Minibinder replacements against the UPF0179 protein AMQ22_01036

The binder covered an exposed strand of the target, a hydrophobic patch beside it, and acidic residues on either side. The target was UPF0179 protein AMQ22_01036 from Euryarchaeota, possibly a single domain of it, and the binder was a 65-residue miniprotein.

Target sequence: MILTLLPKNLAKPGFSFVAGEGDKECKECRFYKTCVENLKPGRIYTVSSVRNIEHPCKIHDSGVKIVEVNESKIEAAIPKKYAIEGATSIFSFSCNERCQYHDLCVPDGIKIGDKFHIIAINEKLECPLGNNILRITLKRKD

Starting binder: MRNVMVYRRRRGRYYMARAFYEDGELIVIFNGRIYRSKSNDLILTLRLDDKDDVLEIVYPFAPPP

The two are predicted to dock like this:
């Protein structure tokens, strides 16, 4: 469970987003550590609950709310030979092909070298390069 | 410079990006690329180099005086 702050109109349970780099102007904000430093750039977060605490914000004109977020599950494609449930694996698949599956082969939220485990093994994908890849649901591990 | 949320329609996903105004143009920095618009519209349509995709700014901010 991670605390952060989101713009008031986006602070809703189920809202999901990919974190970005922090804004240097926010370094002087009293909420900088909670708002910016709690999130890792490039990771996917989903709002689990919204706290009814509003604050003015220098960069969000309508203000912000404190929210609880969790790191989200990731849809990805990996080679079938590496699709082993129950074990911690290292994400190592990459592809330069800009095909219909590119967003699964280069997913948001995980990068080469990250640890993960498989939540679900789903369908085989028809890779234009002939790779034997499966669509999976995974969770990144520290 | 400010954090904004952009929506990539192809991925169906929101991303934190950075934005600011320069000489009356909205400048958006996303994935190491710079996008520019002179439009006052709340929706900024950007063509990504490697995909037919659209970025929307979810919560814009007013230009500085």

In the starting model, the binder's second strand paired with the target's, Y14 and M16 making backbone hydrogen bonds to target V18. Binder M5 lay against target L10 and F17, while binder R11, R13 and Y15 gathered around target D108. Every structure here was modelled, and every binding outcome is a prediction from the modelled interface, not a measurement. Each trial altered the best design so far, called the reference. Replacement positions always belong to the binder.

Trial 1 replaced R with Y at position 13 and F with W at position 61. R13, in the second strand, had touched target V18 and formed a salt bridge with D108; F61, in a loop, had grazed target D61. For this binder, the pair was predicted to hinder binding. The variant could not be placed reliably. Tyrosine cannot form the salt bridge, a plausible cost, though the bulkier W61 may have contributed.

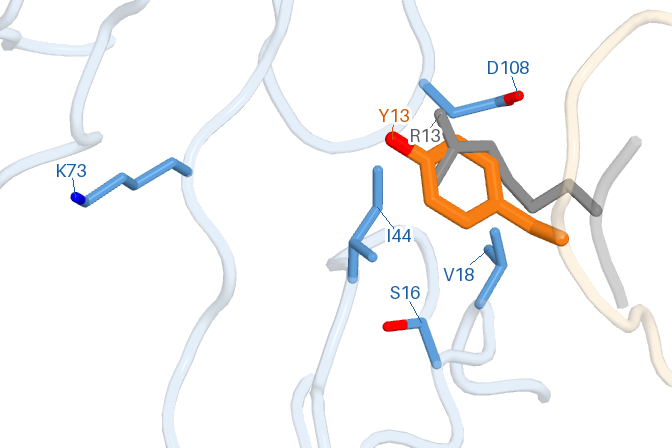
R to Y at position 13 with target V18 and D108, the old side chain in gray, the new in orange and target residues in blue. The close-ups each come from a single predicted structure, whose polar contacts are dashed; the description keeps to bonds found in a majority of the models.

Trial 2 changed N to H at position 3 and R to D at position 13. N3, in the first strand, had rested against target I59, and R13 had paired with target D108. Much weaker binding was computed, with no dependable placement. Aspartate would put a negative charge near D108, so repulsion may have compounded the lost salt bridge.

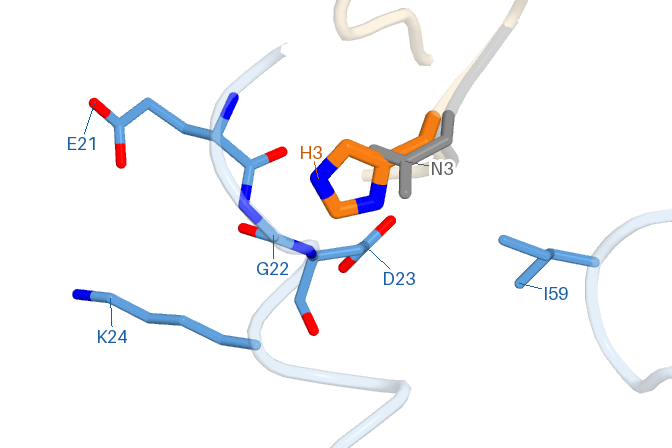
N to H at position 3 near target D23 and I59, with the variant laid onto the earlier pose.

Trial 3 changed Y to M at position 15 and M to V at position 16. Y15 had touched target V18 and hydrogen-bonded to D108; M16 had lain against target F17 and A19. Given these replacements, the variant was expected to fall far short of the reference. Its position on the target was uncertain. Methionine lacks tyrosine's hydroxyl and valine has less reach than methionine, so either could have mattered.

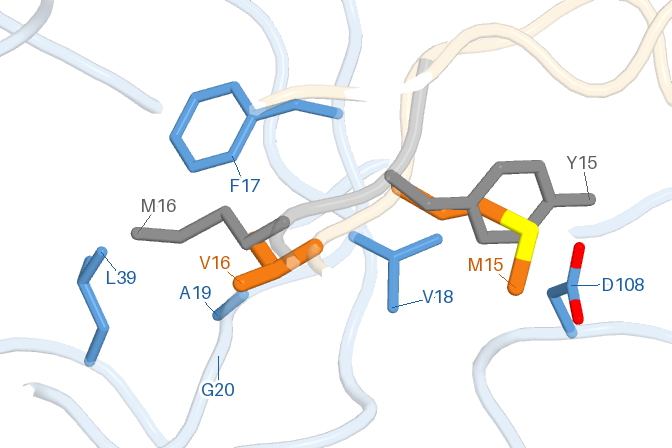
Y to M at position 15 and M to V at position 16, with target F17, V18, A19 and D108.

Trial 4 changed M to Q at position 16 and F to Y at position 61. M16 had met target F17, V18 and A19, while F61 had only brushed target D61. The pair rendered the binder more potent in the prediction, and this became the reference. Q16 kept methionine's contacts and added a hydrogen bond to the backbone of target G20. Y61 made no lasting contact, and binder N3 lost its packing against target I59. The new bond was a possible explanation, but was not isolated.

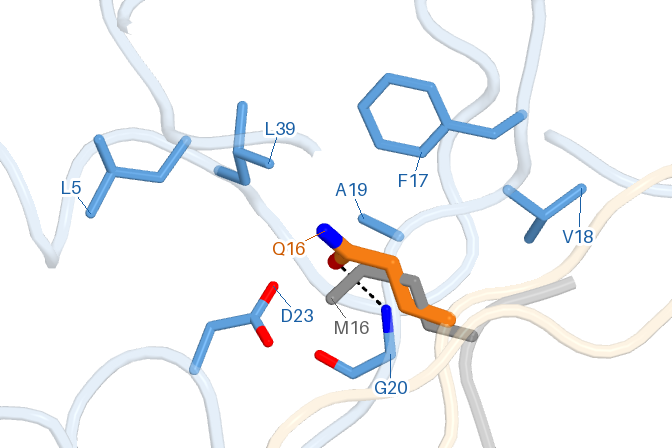
M to Q at position 16, with target F17, A19 and G20.

Trial 5 changed G to E at position 12, which had no stable target contact, and Q to M at position 16, where glutamine had bonded to target G20. For this binder, the pair was predicted to be about binding-neutral, and the reference stayed. E12 found no partner, and M16 kept the packing and strand pairing without the G20 bond. That bond therefore seemed dispensable, unless E12 compensated for it.

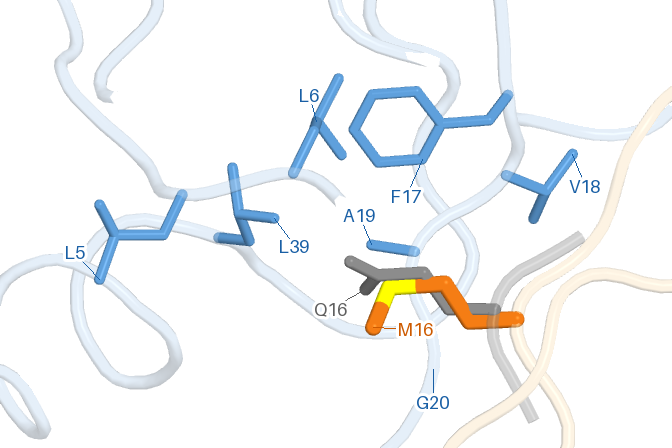
Q to M at position 16, with target F17, V18 and G20.

Trial 6 changed Q to M at position 16 and Y to H at position 61. Q16 had bonded to target G20, and Y61 had held no regular contact. Weaker binding was computed. M16 touched G20 without bonding to it, H61 hydrogen-bonded to target D61, and binder R10 bonded to the backbone of target C99, but binder Y59 left target P7. Since M16 had been tolerated in trial 5, histidine was the likelier cause, despite its new bond.

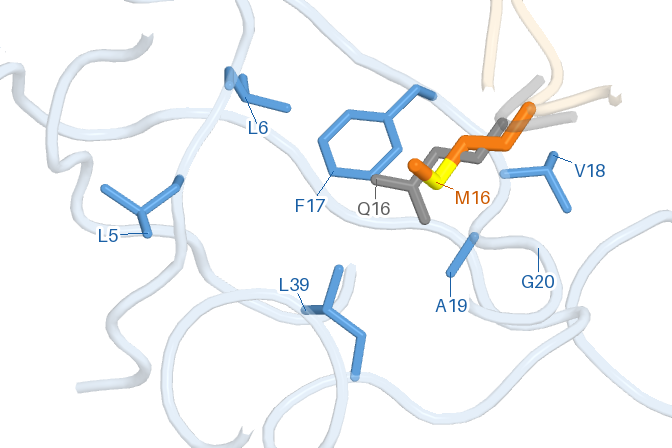
Q to M at position 16, with target F17, A19 and G20.

Trial 7 changed Y to W at position 15 and Y to H at position 59. Y15 had engaged target V18 and D108, and Y59, in a loop, had leaned on target P7 and N9. With both replacements, the variant was expected to bind far less well than the reference. No trustworthy arrangement emerged. Losing the hydroxyl near D108 or shrinking the ring against P7 could each have been responsible.

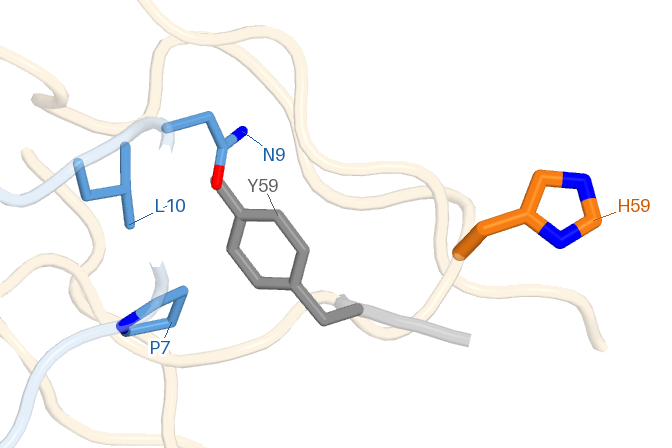
Y to H at position 59 near target P7 and N9, with the variant laid onto the earlier pose.

Trial 8 changed Y to L at position 35 and K to G at position 51, in the fourth and sixth strands. Neither old residue had consistently touched the target. The replacements made the binder more potent in the prediction, and both were carried forward. Neither new residue reached the target, and binder R11 stopped packing against target D108. The contacts did not explain the gain.

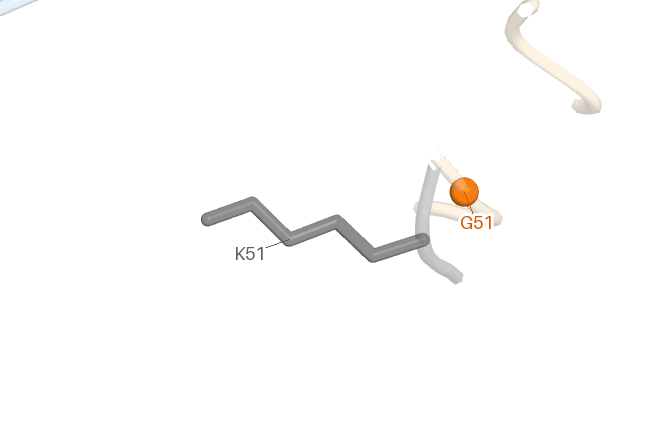
K to G at position 51, with no target residue close enough to draw.

Trial 9 changed N to E at position 3 and D to K at position 41. N3 now only skimmed target E21 and D23, and D41, in a loop, had no steady partner. For this binder, the pair was predicted to hinder binding severely. The binder shifted, leaving E3 just brushing target I59 and K41 unengaged. Binder M5 left target L10 and F17, binder Y7 moved onto target P7, L10 and F15, and binder R11 lost its bond to the backbone of target V106. Nearby acidic residues may have repelled the glutamate.

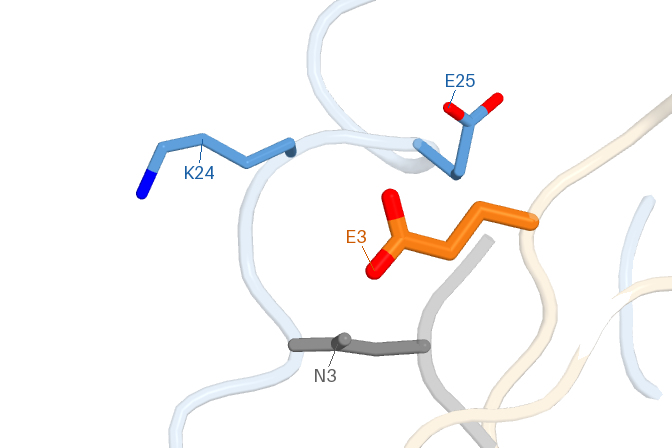
N to E at position 3 near target K24 and E25, with the old binder laid onto the new pose.

Trial 10 combined N to E at position 3, lightly touching target E21 and D23, with L to K at position 42, a loop site without stable contact. Far weaker binding was computed. E3 bonded to the backbone of target K24 but sat near the like charge of D23, and K42 made no lasting contact. The binder shifted again, Y7 taking over from M5 on the hydrophobic patch and R11 losing its packing on target D103.

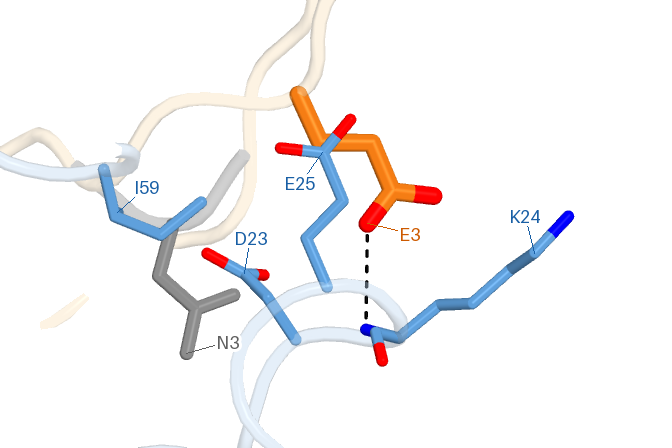
N to E at position 3 near target D23 and K24, with the old binder laid onto the new pose.

Trial 11 paired N to E at position 3, beside the same acidic loop, with I to V at position 27, a third-strand site that had not engaged the target. Given these replacements, the variant was expected to fall short of the reference. V27 stayed unengaged, E3 again approached target D23, and the same contacts were exchanged. A similar shift with three different companions implicated E3, probably through its charge.

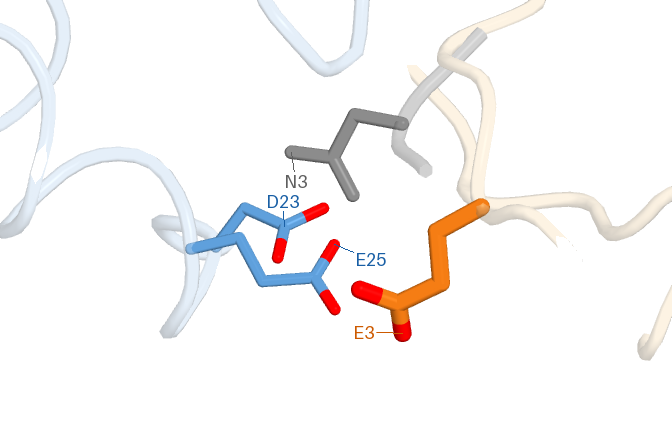
N to E at position 3 near target D23 and E25, with the old binder laid onto the new pose.

Trial 12 changed Q to M at position 16 and L to A at position 48. Q16 had bonded to target G20, and L48, in the fifth strand, had grazed target R98. The pair left the binder less potent in the prediction. M16 lost the G20 bond, and A48 made no stable contact. Given trial 5, alanine was the stronger suspect, perhaps because it removed support within the binder.

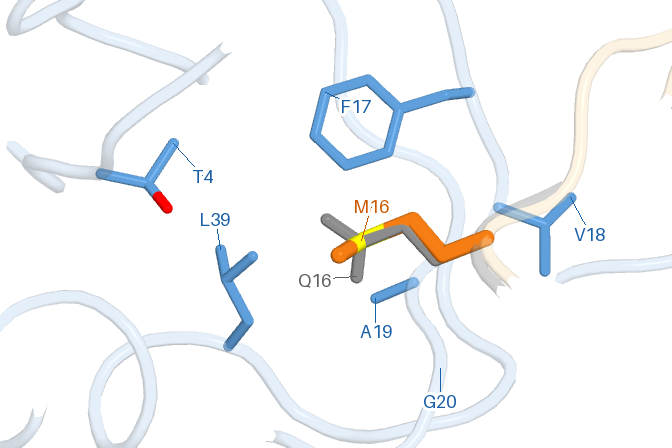
Q to M at position 16, with target F17, A19 and G20.

Trial 13 changed M to Q at position 1 and N to Y at position 3. M1 had brushed target E25, and N3 had brushed target E21 and D23. For this binder, the pair was predicted to hinder binding greatly. Q1 lightly touched target D23, E25 and I59, while Y3 hydrogen-bonded to the backbone of target G20 and E21. These contacts did not account for the loss, although a large ring may have suited this loop poorly.

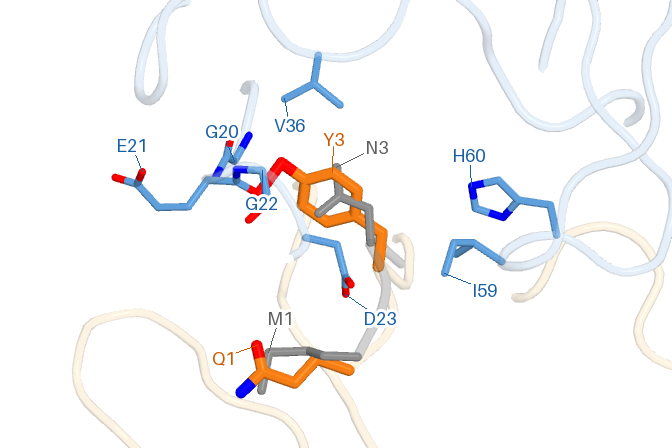
M to Q at position 1 and N to Y at position 3, with target G20, E21, D23 and I59.

Trial 14 changed Y to W at position 14 and I to V at position 57. Y14 had lain against target L10, F15 and F17; I57, in the sixth strand, had no regular contact. Tighter binding was computed, and the variant became the reference. W14 kept the same partners and the backbone pairing with target V18, while V57 remained unengaged. Binder R2 regained a salt bridge with target D61, and binder M5 reached target L6. The larger ring plausibly covered the hydrophobic patch better, though V57 may have shared the credit.

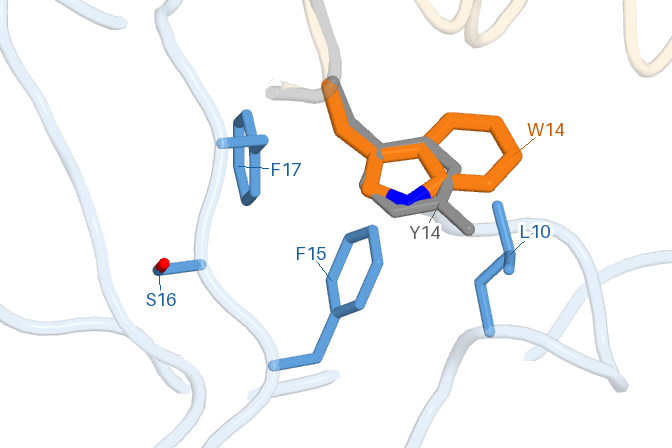
Y to W at position 14, with target L10, F15 and F17.

Trial 15 changed R to K at position 2 and Y to W at position 15. R2 had bridged to target D61 while lying near the like-charged K27, and Y15 had hydrogen-bonded to target D108. With these replacements, the variant was expected to trail the reference by a wide margin. K2 held no contact, and W15 touched target V18 and D108 without the hydrogen bond. Either lost polar interaction could have been costly.

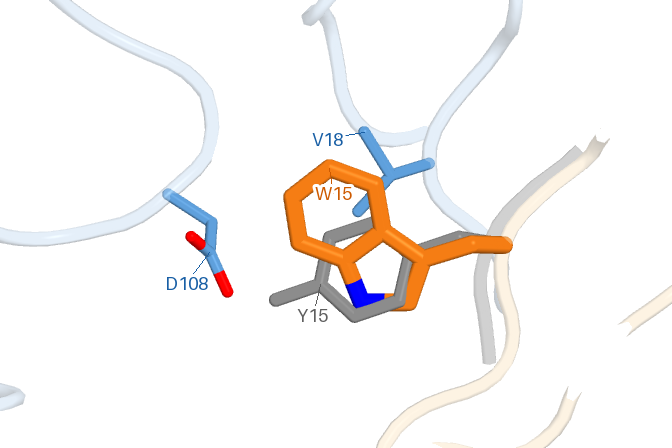
Y to W at position 15, with target V18 and D108.

Trial 16 changed Q to F at position 16 and D to E at position 50. Q16 had fitted against target F17, A19 and G20, and D50, in a loop, had formed a salt bridge with target R98. The pair rendered the binder much less potent in the prediction, and no reliable complex was found. Because glutamate preserved the charge, crowding by the rigid phenyl ring seemed likelier, but this was not separately tested.

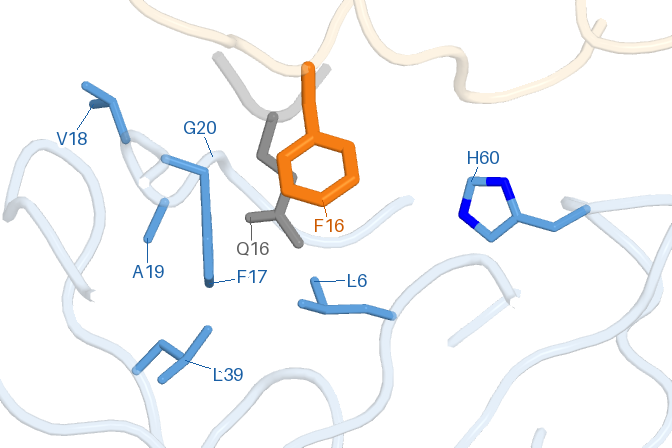
Q to F at position 16, with target F17, A19 and G20.

Trial 17 changed Y to Q at position 15 and Q to D at position 16. The old residues had hydrogen-bonded to target D108 and G20, respectively, and both had packed along the target's strand. For this binder, the pair was predicted to hinder binding heavily. The variant could not be positioned with confidence. Glutamine gave up the ring against V18, and aspartate put a short, charged side chain beside F17, both plausible costs.

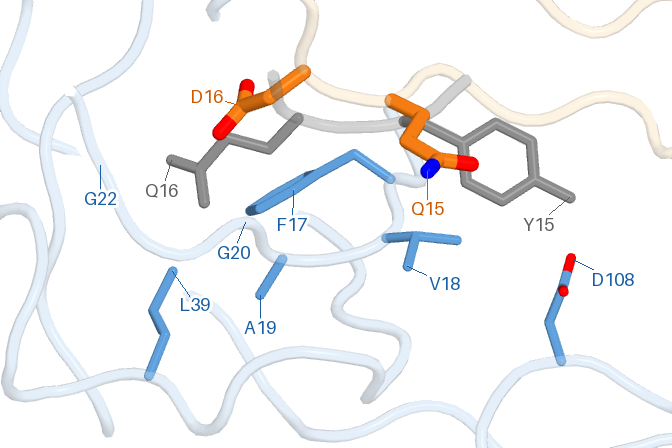
Y to Q at position 15 and Q to D at position 16, with target F17, V18, G20 and D108.

The best design overall came from trial 14. It carried W14, Q16, L35, G51, V57 and Y61, had a confidently modelled interface, and was predicted to bind far better than the start.

Final binder: MRNVMVYRRRRGRWYQARAFYEDGELIVIFNGRILRSKSNDLILTLRLDDGDDVLEVVYPYAPPP

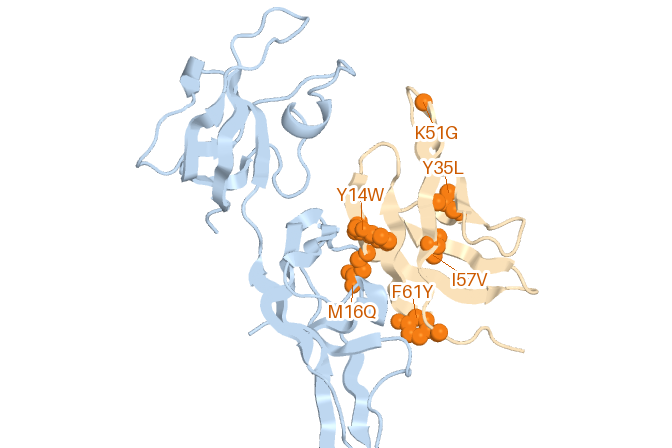
The final complex, with the target in pale blue, the binder in pale orange and side chains differing from the start as orange spheres.

The predictions favored a binder strand paired with target V18 through the backbone of positions 14 and 16. They favored a large aromatic at position 14, with M5 alongside, to cover target L10, F15 and F17. At position 16 they preferred a long, flexible, uncharged side chain, Q or M; variants with V, F or D fared much worse. Around target D108 they favored R13 and Y15, which no variant replaced without a predicted loss, along with the untested R11. Salt bridges from binder R2 to target D61 and binder D50 to target R98 completed the favored arrangement.

The predictions argued against negative charge at position 3 or 13, near the target's acidic residues, and against assuming that an added hydrogen bond meant tighter binding. Because every trial combined two replacements, each of these preferences remained an inference.